Interviewer: The target is a heme-degrading domain-containing protein from Saccharospirillaceae: MNPDIVSLDTLLKQESDLQFTQFDHTTGWALGELLHQRALQKQVALVIEVFAFQQVIYRVATAGAQPEQHHWVERKRASVLRFGHSTYFLGQSHAARGKVFEEKDYIDARVYAGHGGGFPLRLRNMGVIGAVTVSGLPQEEDHQWVVDALTTLLG

The starting design is a 65-residue minibinder: MITFEDLLQHPEVKALLAEVREANGAGKDGKGPFRARIKALMKLIRKLIREDQNRNRKSRHDDRR

A model of the two together, with the target as the first chain:
Amino acid sequence: MNPDIVSLDTLLKQESDLQFTQFDHTTGWALGELLHQRALQKQVALVIEVFAFQQVIYRVATAGAQPEQHHWVERKRASVLRFGHSTYFLGQSHAARGKVFEEKDYIDARVYAGHGGGFPLRLRNMGVIGAVTVSGLPQEEDHQWVVDALTTLLG
Amino acid sequence: MITFEDLLQHPEVKALLAEVREANGAGKDGKGPFRARIKALMKLIRKLIREDQNRNRKSRHDDRR
């Protein structure tokens, strides 16, 4: 039984469609700011990170964010950078097969997460160059906020 | 108070978003530099947020008659 087959195809299509042709520190900063401003205006407690070129470009926590959410962001980032997929796809694709991403014998659950909120930053001609990651909402909403911000910039 | 969705539907924001997306789709050979459009977009968003905040503050003070 696989009720999420169409949903998984949608998640992969997001990753295929939401690619940059150019990306520098200014782009990363702007992506972080879009998420930040939305969180401020909606009064959401969120940790936001844009990581690219092997460094943090943007990291912020809004009022009410908890230290554990920074740990979630780092684990989601690690999964995106290692596996090249959104963390929602990683979790949902394993669940569709009756598996749990973090229970694989080669996955250290202290380091990686398969829960929505991390998304690969891709350049069409180079592949994955980083990750944009949030933590603080239910995982489906964490994922959608990242997709919304990328869609805002990329269409 | 302006919502984030209302902000994204603002005519000037929509025009700049279209330019950002066009520059991304055209790659390095597109019209105007992608970076410059990104900067202009964020400047406009911050400006509109600030103006909305100022409007709400002035409205409260003007009710003191």

Where do they meet?

Designer: Mainly along the target's helical stretch from T26 to Q41, the loop before it, and the C-terminal end around T152. All three binder helices take part. Every structure and outcome here is computed, and none is measured.

Interviewer: Gain, loss or no change from R21T?

Designer: A large predicted loss. In helix 2, R21 hydrogen-bonds to the backbone of target T152 and lies against L154 and G155. Threonine is probably too short to do this, and no reliable binding arrangement emerges.

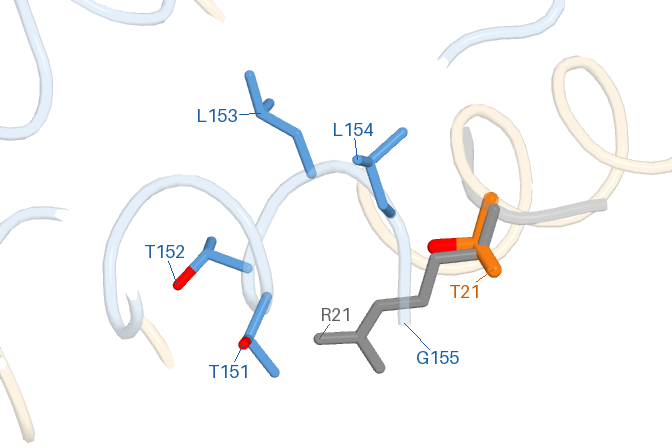
R21T near target T152, L154 and G155, with the old side chain gray, the new one orange and target residues blue. Dashes in these pictures mark polar contacts in a single prediction; only those that persist from model to model count as bonds in the text.

Interviewer: Does the A23L, F34P, I49W variant lose affinity?

Designer: Yes, heavily, by prediction. The tryptophan adds contact with target R38, but the proline gives up F34's packing against target F20, Q22 and T27, and binder N24 loses hydrogen bonds. Proline may disrupt helix 3, though no mutation is isolated.

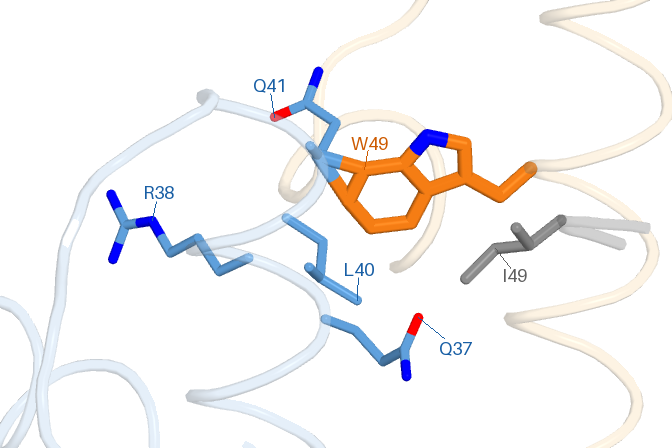
I49W beside target Q37, R38, L40 and Q41.

Interviewer: Would K28P compromise the binder's hold?

Designer: Unlikely; the predicted hold stays about the same. Lysine only grazes target Q22, and proline grazes T21 and Q22, so little seems at stake. The starting design remains the incumbent, our best so far.

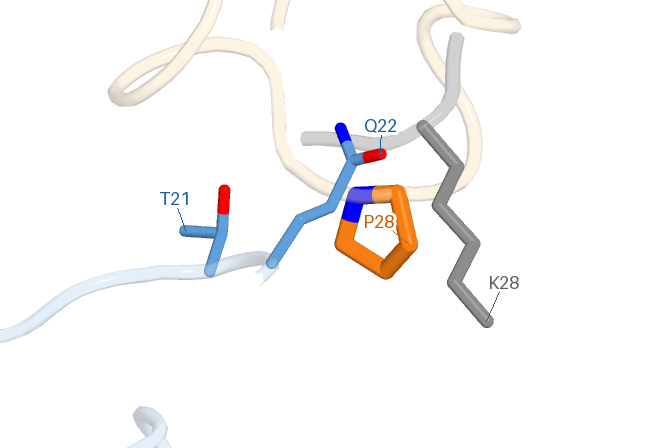
K28P beside target T21 and Q22.

Interviewer: Does the R21Q, I38L, I45V variant hold on more tightly?

Designer: Seemingly not; its modelled grip loosens. Glutamine keeps R21's contacts, and leucine settles against target T27 and A30, while valine loses a faint touch on target L34. These contacts don't readily explain the loss.

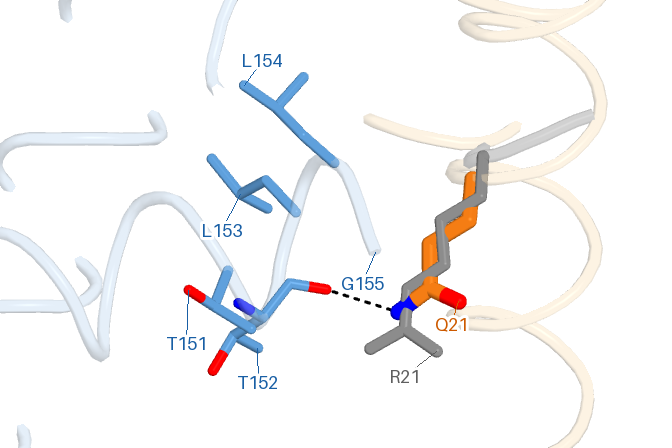
R21Q near target T152, L154 and G155.

Interviewer: Do L8I, R35K and L41H bring stronger binding?

Designer: No, predicted binding weakens sharply, with no dependable placement. R35 forms a salt bridge with target D24, which lysine may reproduce poorly. The leucines only brush target T152 and L153, but may support the binder's fold.

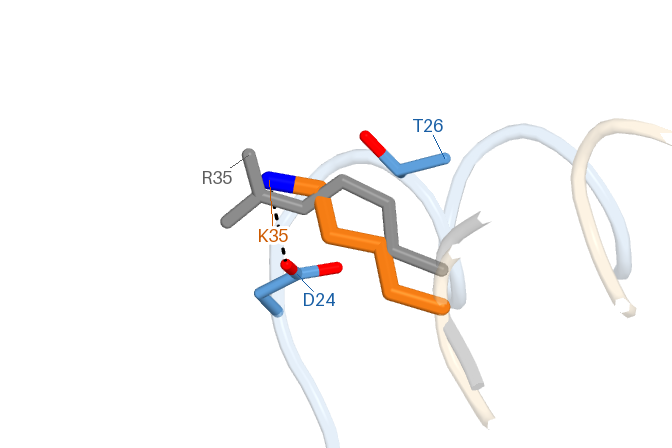
R35K beside target D24 and T26.

Interviewer: Is the binder worse after N24Q?

Designer: Yes, it is predicted to bind worse. The longer amide keeps hydrogen bonds to target T21 and trades the backbone of Q19 for that of Q22. Contacts also appear elsewhere, so the reason for the decline is unclear.

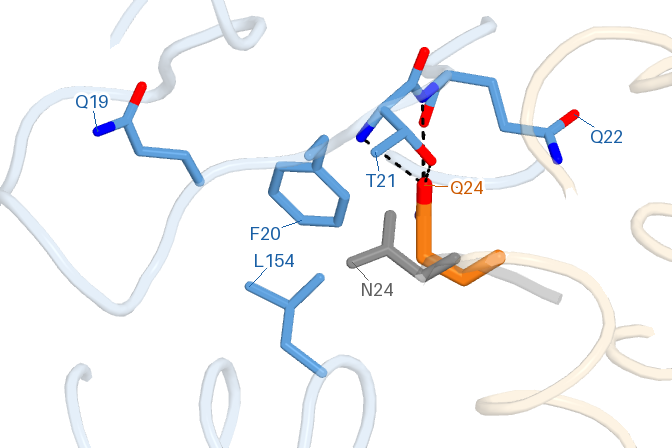
N24Q among target Q19, F20, T21, Q22 and L154.

Interviewer: Gain, loss or no change from N24Q with I38L and M42I?

Designer: A predicted gain, making this the incumbent. In helix 3, L38 rests on target T26, T27 and A30, where isoleucine made only glancing contacts. I42 covers the same patch as methionine: target W29, A30, E33 and L34. Binder Q24 hydrogen-bonds to target T21 and Q22. Since N24Q loses alone, a better helix 3 fit may be responsible, but neither mutation there is isolated.

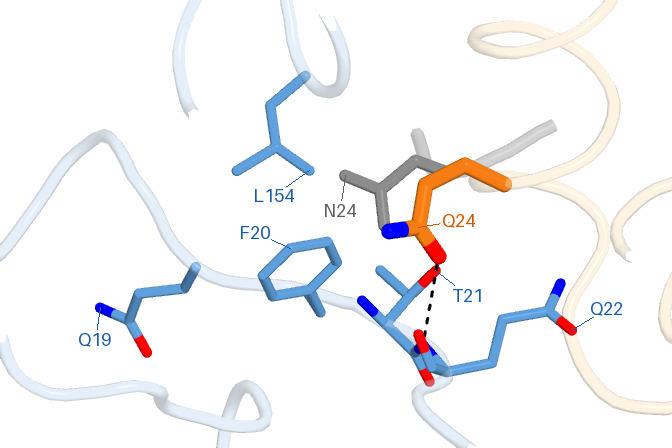
N24Q in the triple variant, with target Q19, F20, T21, Q22 and L154.

Interviewer: Does the F4Q variant lose affinity?

Designer: Yes, the predicted loss is large. In helix 1, F4 lies against target Q37 and R38, and its backbone hydrogen-bonds to Q41. Glutamine keeps only the R38 contact, and binder E5 loses its salt bridge to that arginine. The broad ring probably steadies this end.

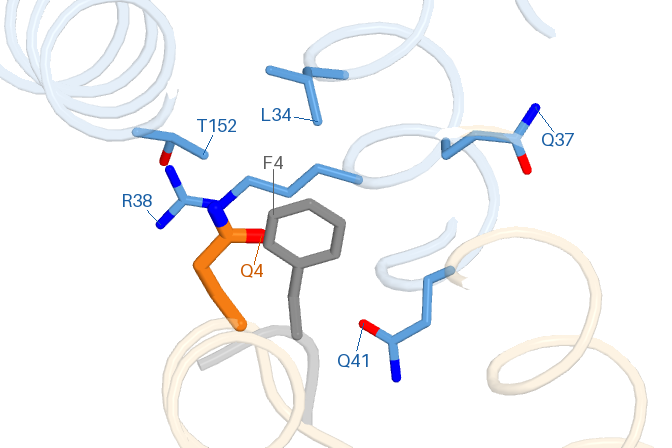
F4Q near target Q37, R38 and Q41.

Interviewer: Would V20K, L38E and R46K compromise the hold?

Designer: Likely, and severely: the prediction finds no convincing complex. Charges replace V20, near target L153, and L38, against target T27 and A30, where burying them could be costly. Lysine may also alter R46's salt bridge with target E33.

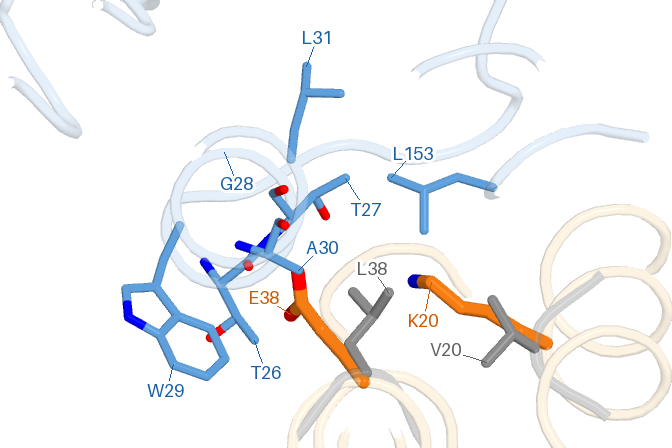
L38E and V20K laid onto the earlier design's pose, near target T26, T27, A30 and L153.

Interviewer: Does the F4Q, E5R, K39T variant hold on more tightly?

Designer: Seemingly not; its modelled grip is far looser, and its position uncertain. F4Q is already harmful alone. E5R also puts a positive charge where glutamate pairs with target R38 and K42, and K39T shortens a side chain resting on target T26.

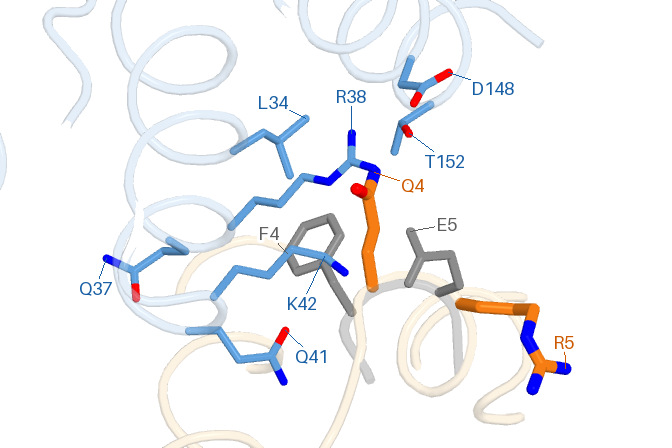
F4Q and E5R laid onto the earlier design's pose, near target Q37, R38, Q41 and K42.

Interviewer: Do A23G, Q24K and R46Q bring stronger binding?

Designer: No, predicted binding is much weaker. Glycine keeps the backbone bond to target Q22, but lysine has no lasting contact where binder Q24 gripped the loop. Unlike an amide, its tip cannot accept hydrogen bonds, which may matter. Q46 reduces the salt bridge with target E33 to a hydrogen bond.

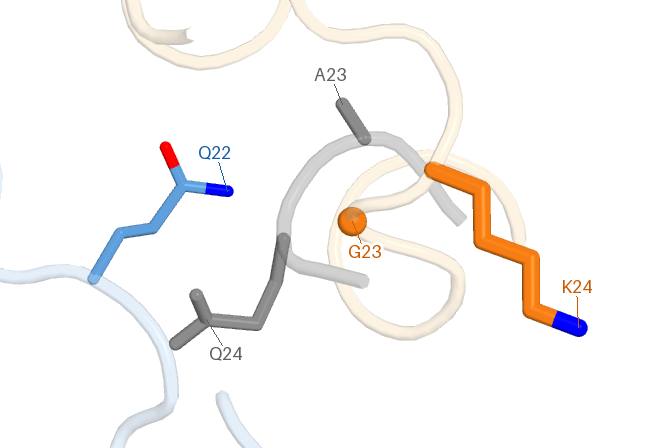
Q24K and A23G near target Q22, with the old binder laid onto the new pose.

Interviewer: Is the binder worse after L17R, A23G and K39T?

Designer: Yes, far worse in the prediction. R17 keeps leucine's contact with target T152 and adds a hydrogen bond to its backbone, but binder R21 loses its own, suggesting competition. Threonine only skims target T26, and glycine may loosen helix 2.

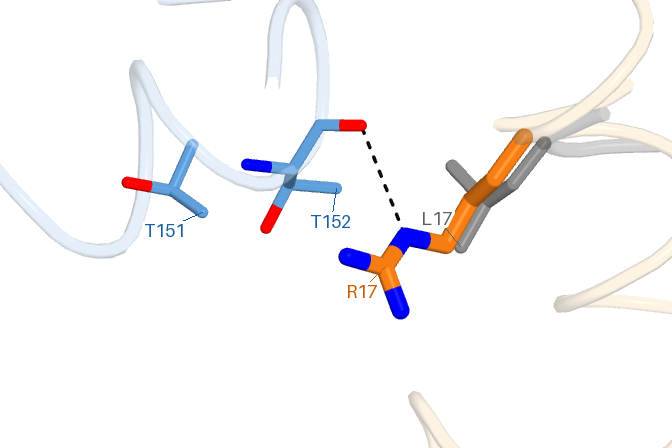
L17R beside target T151 and T152.

Interviewer: Gain, loss or no change from E5D, Q24R and G30A?

Designer: A large predicted loss, without a trustworthy binding arrangement. Arginine replaces the amide bonded to target T21 and Q22, aspartate shortens the reach toward target R38 and K42, and alanine adds bulk near target Q22. Any could contribute.

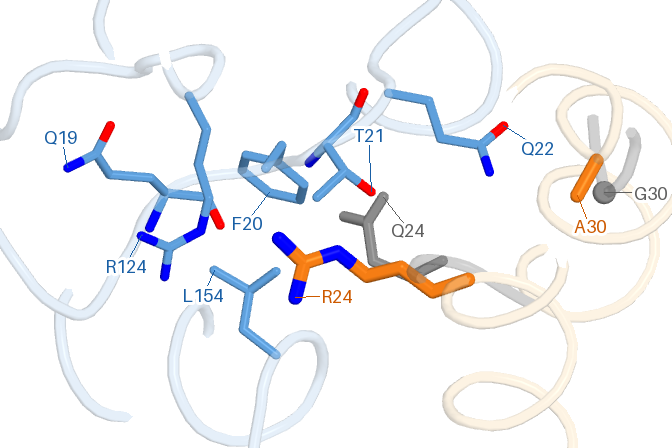
Q24R and G30A laid onto the earlier design's pose, near target F20, T21, Q22 and R124.

Interviewer: Does the I45K variant lose affinity?

Designer: Yes, predicted affinity falls steeply, and the binder has no clear placement. I45 sits against target Q37, near L34 and R38. Lysine probably brings an unwelcome charge to a spot suited to nonpolar packing.

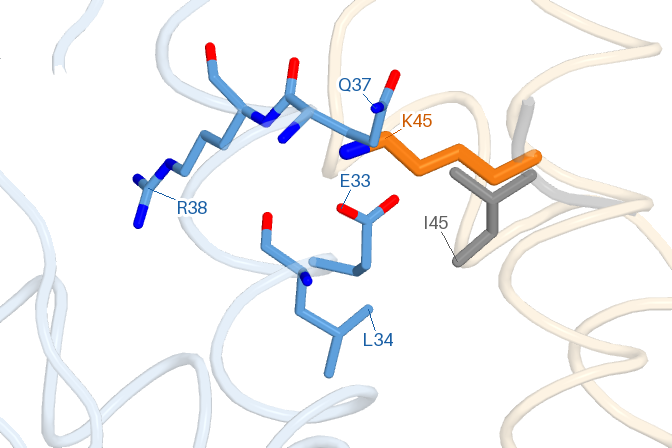
I45K laid onto the earlier design's pose, near target E33, L34, Q37 and R38.

Interviewer: Would F4I, F34M and R35V compromise the hold?

Designer: Likely, and badly; no credible complex is predicted. The design removes the ring on target Q37 and R38, the ring on target Q22 and T27, and the charge paired with target D24. Their separate costs are unknown.

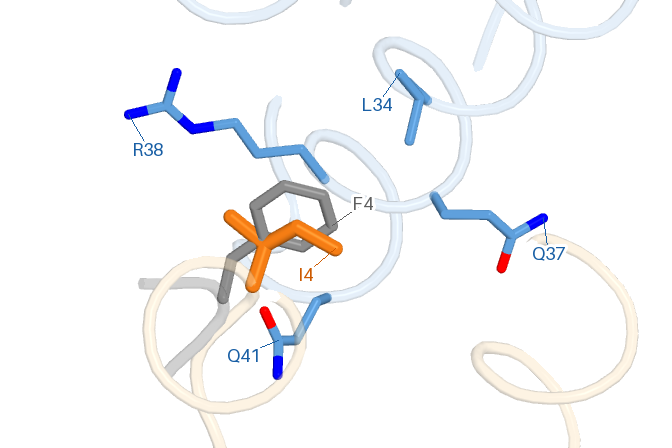
F4I laid onto the earlier design's pose, near target L34, Q37, R38 and Q41.

Interviewer: Does the I2M variant hold on more tightly?

Designer: Seemingly not; its predicted grip stays similar. This loop residue bonds to target Q41 through its backbone, which methionine does too. Binder L8 loses contact with target T152 at no evident cost. The incumbent keeps I2.

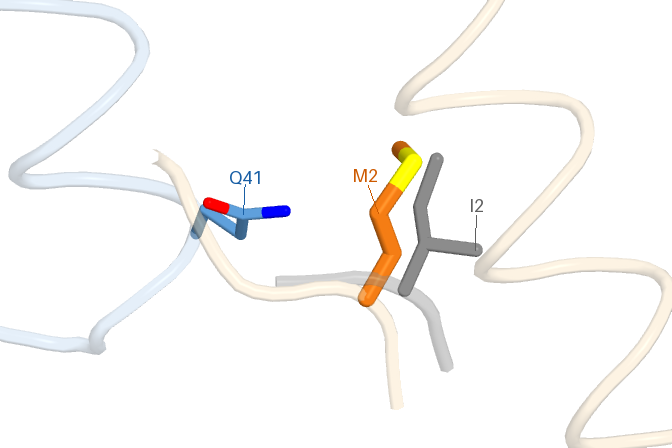
I2M beside target Q41.

Interviewer: Does I49V bring stronger binding?

Designer: Yes, stronger binding is predicted, and the mutation is kept. Isoleucine only brushes target Q37 and Q41, whereas valine nestles against Q41. Binder D52 gains a hydrogen bond to target Q41, and binder Q53 one to the backbone of target L40. The smaller side chain may let helix 3 sit closer.

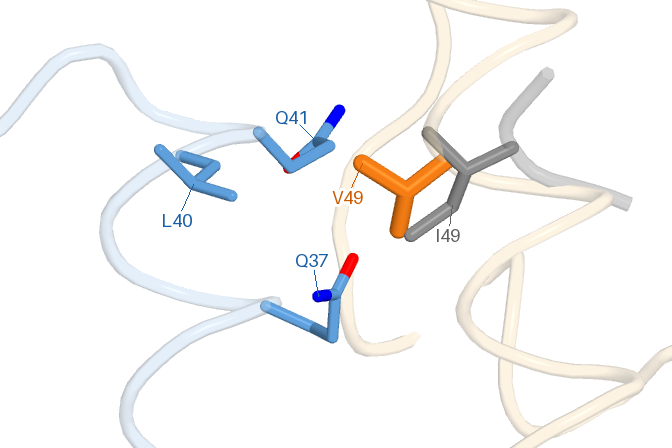
I49V beside target Q37, L40 and Q41.

Interviewer: Which design is best overall?

Designer: That one, carrying N24Q, I38L, M42I and I49V. It is predicted to bind far better than the start, with a confidently modelled interface: MITFEDLLQHPEVKALLAEVREAQGAGKDGKGPFRARLKALIKLIRKLVREDQNRNRKSRHDDRR

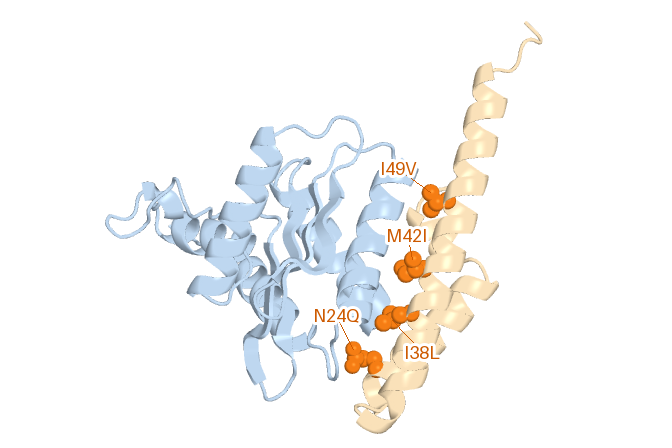
The final complex, with the target pale blue, the binder pale orange and side chains that differ from the start as orange spheres.

Interviewer: What does this target want from a binder?

Designer: The predictions favor a nonpolar stripe on binder helix 3: L38 and I42 over the target's T26 to L34 stretch, I45 against its Q37, and a compact V49 against its Q41. Single mutations also support the ring of F4 on target Q37 and R38, and a long hydrogen-bond donor, R21, reaching the backbone of target T152.

Less directly, they favor binder F34 and an amide at position 24 by the target's loop, with glutamine succeeding only alongside L38 and I42. The best design also pairs binder E5, R35 and R46 with target R38, D24 and E33, respectively.

Binder positions 2 and 28 tolerate the mutations tried. The predictions argue against lysine at 45, glutamine at 4 and threonine at 21 and, from combined mutations only, against charges at 24 or 38 and proline at 34.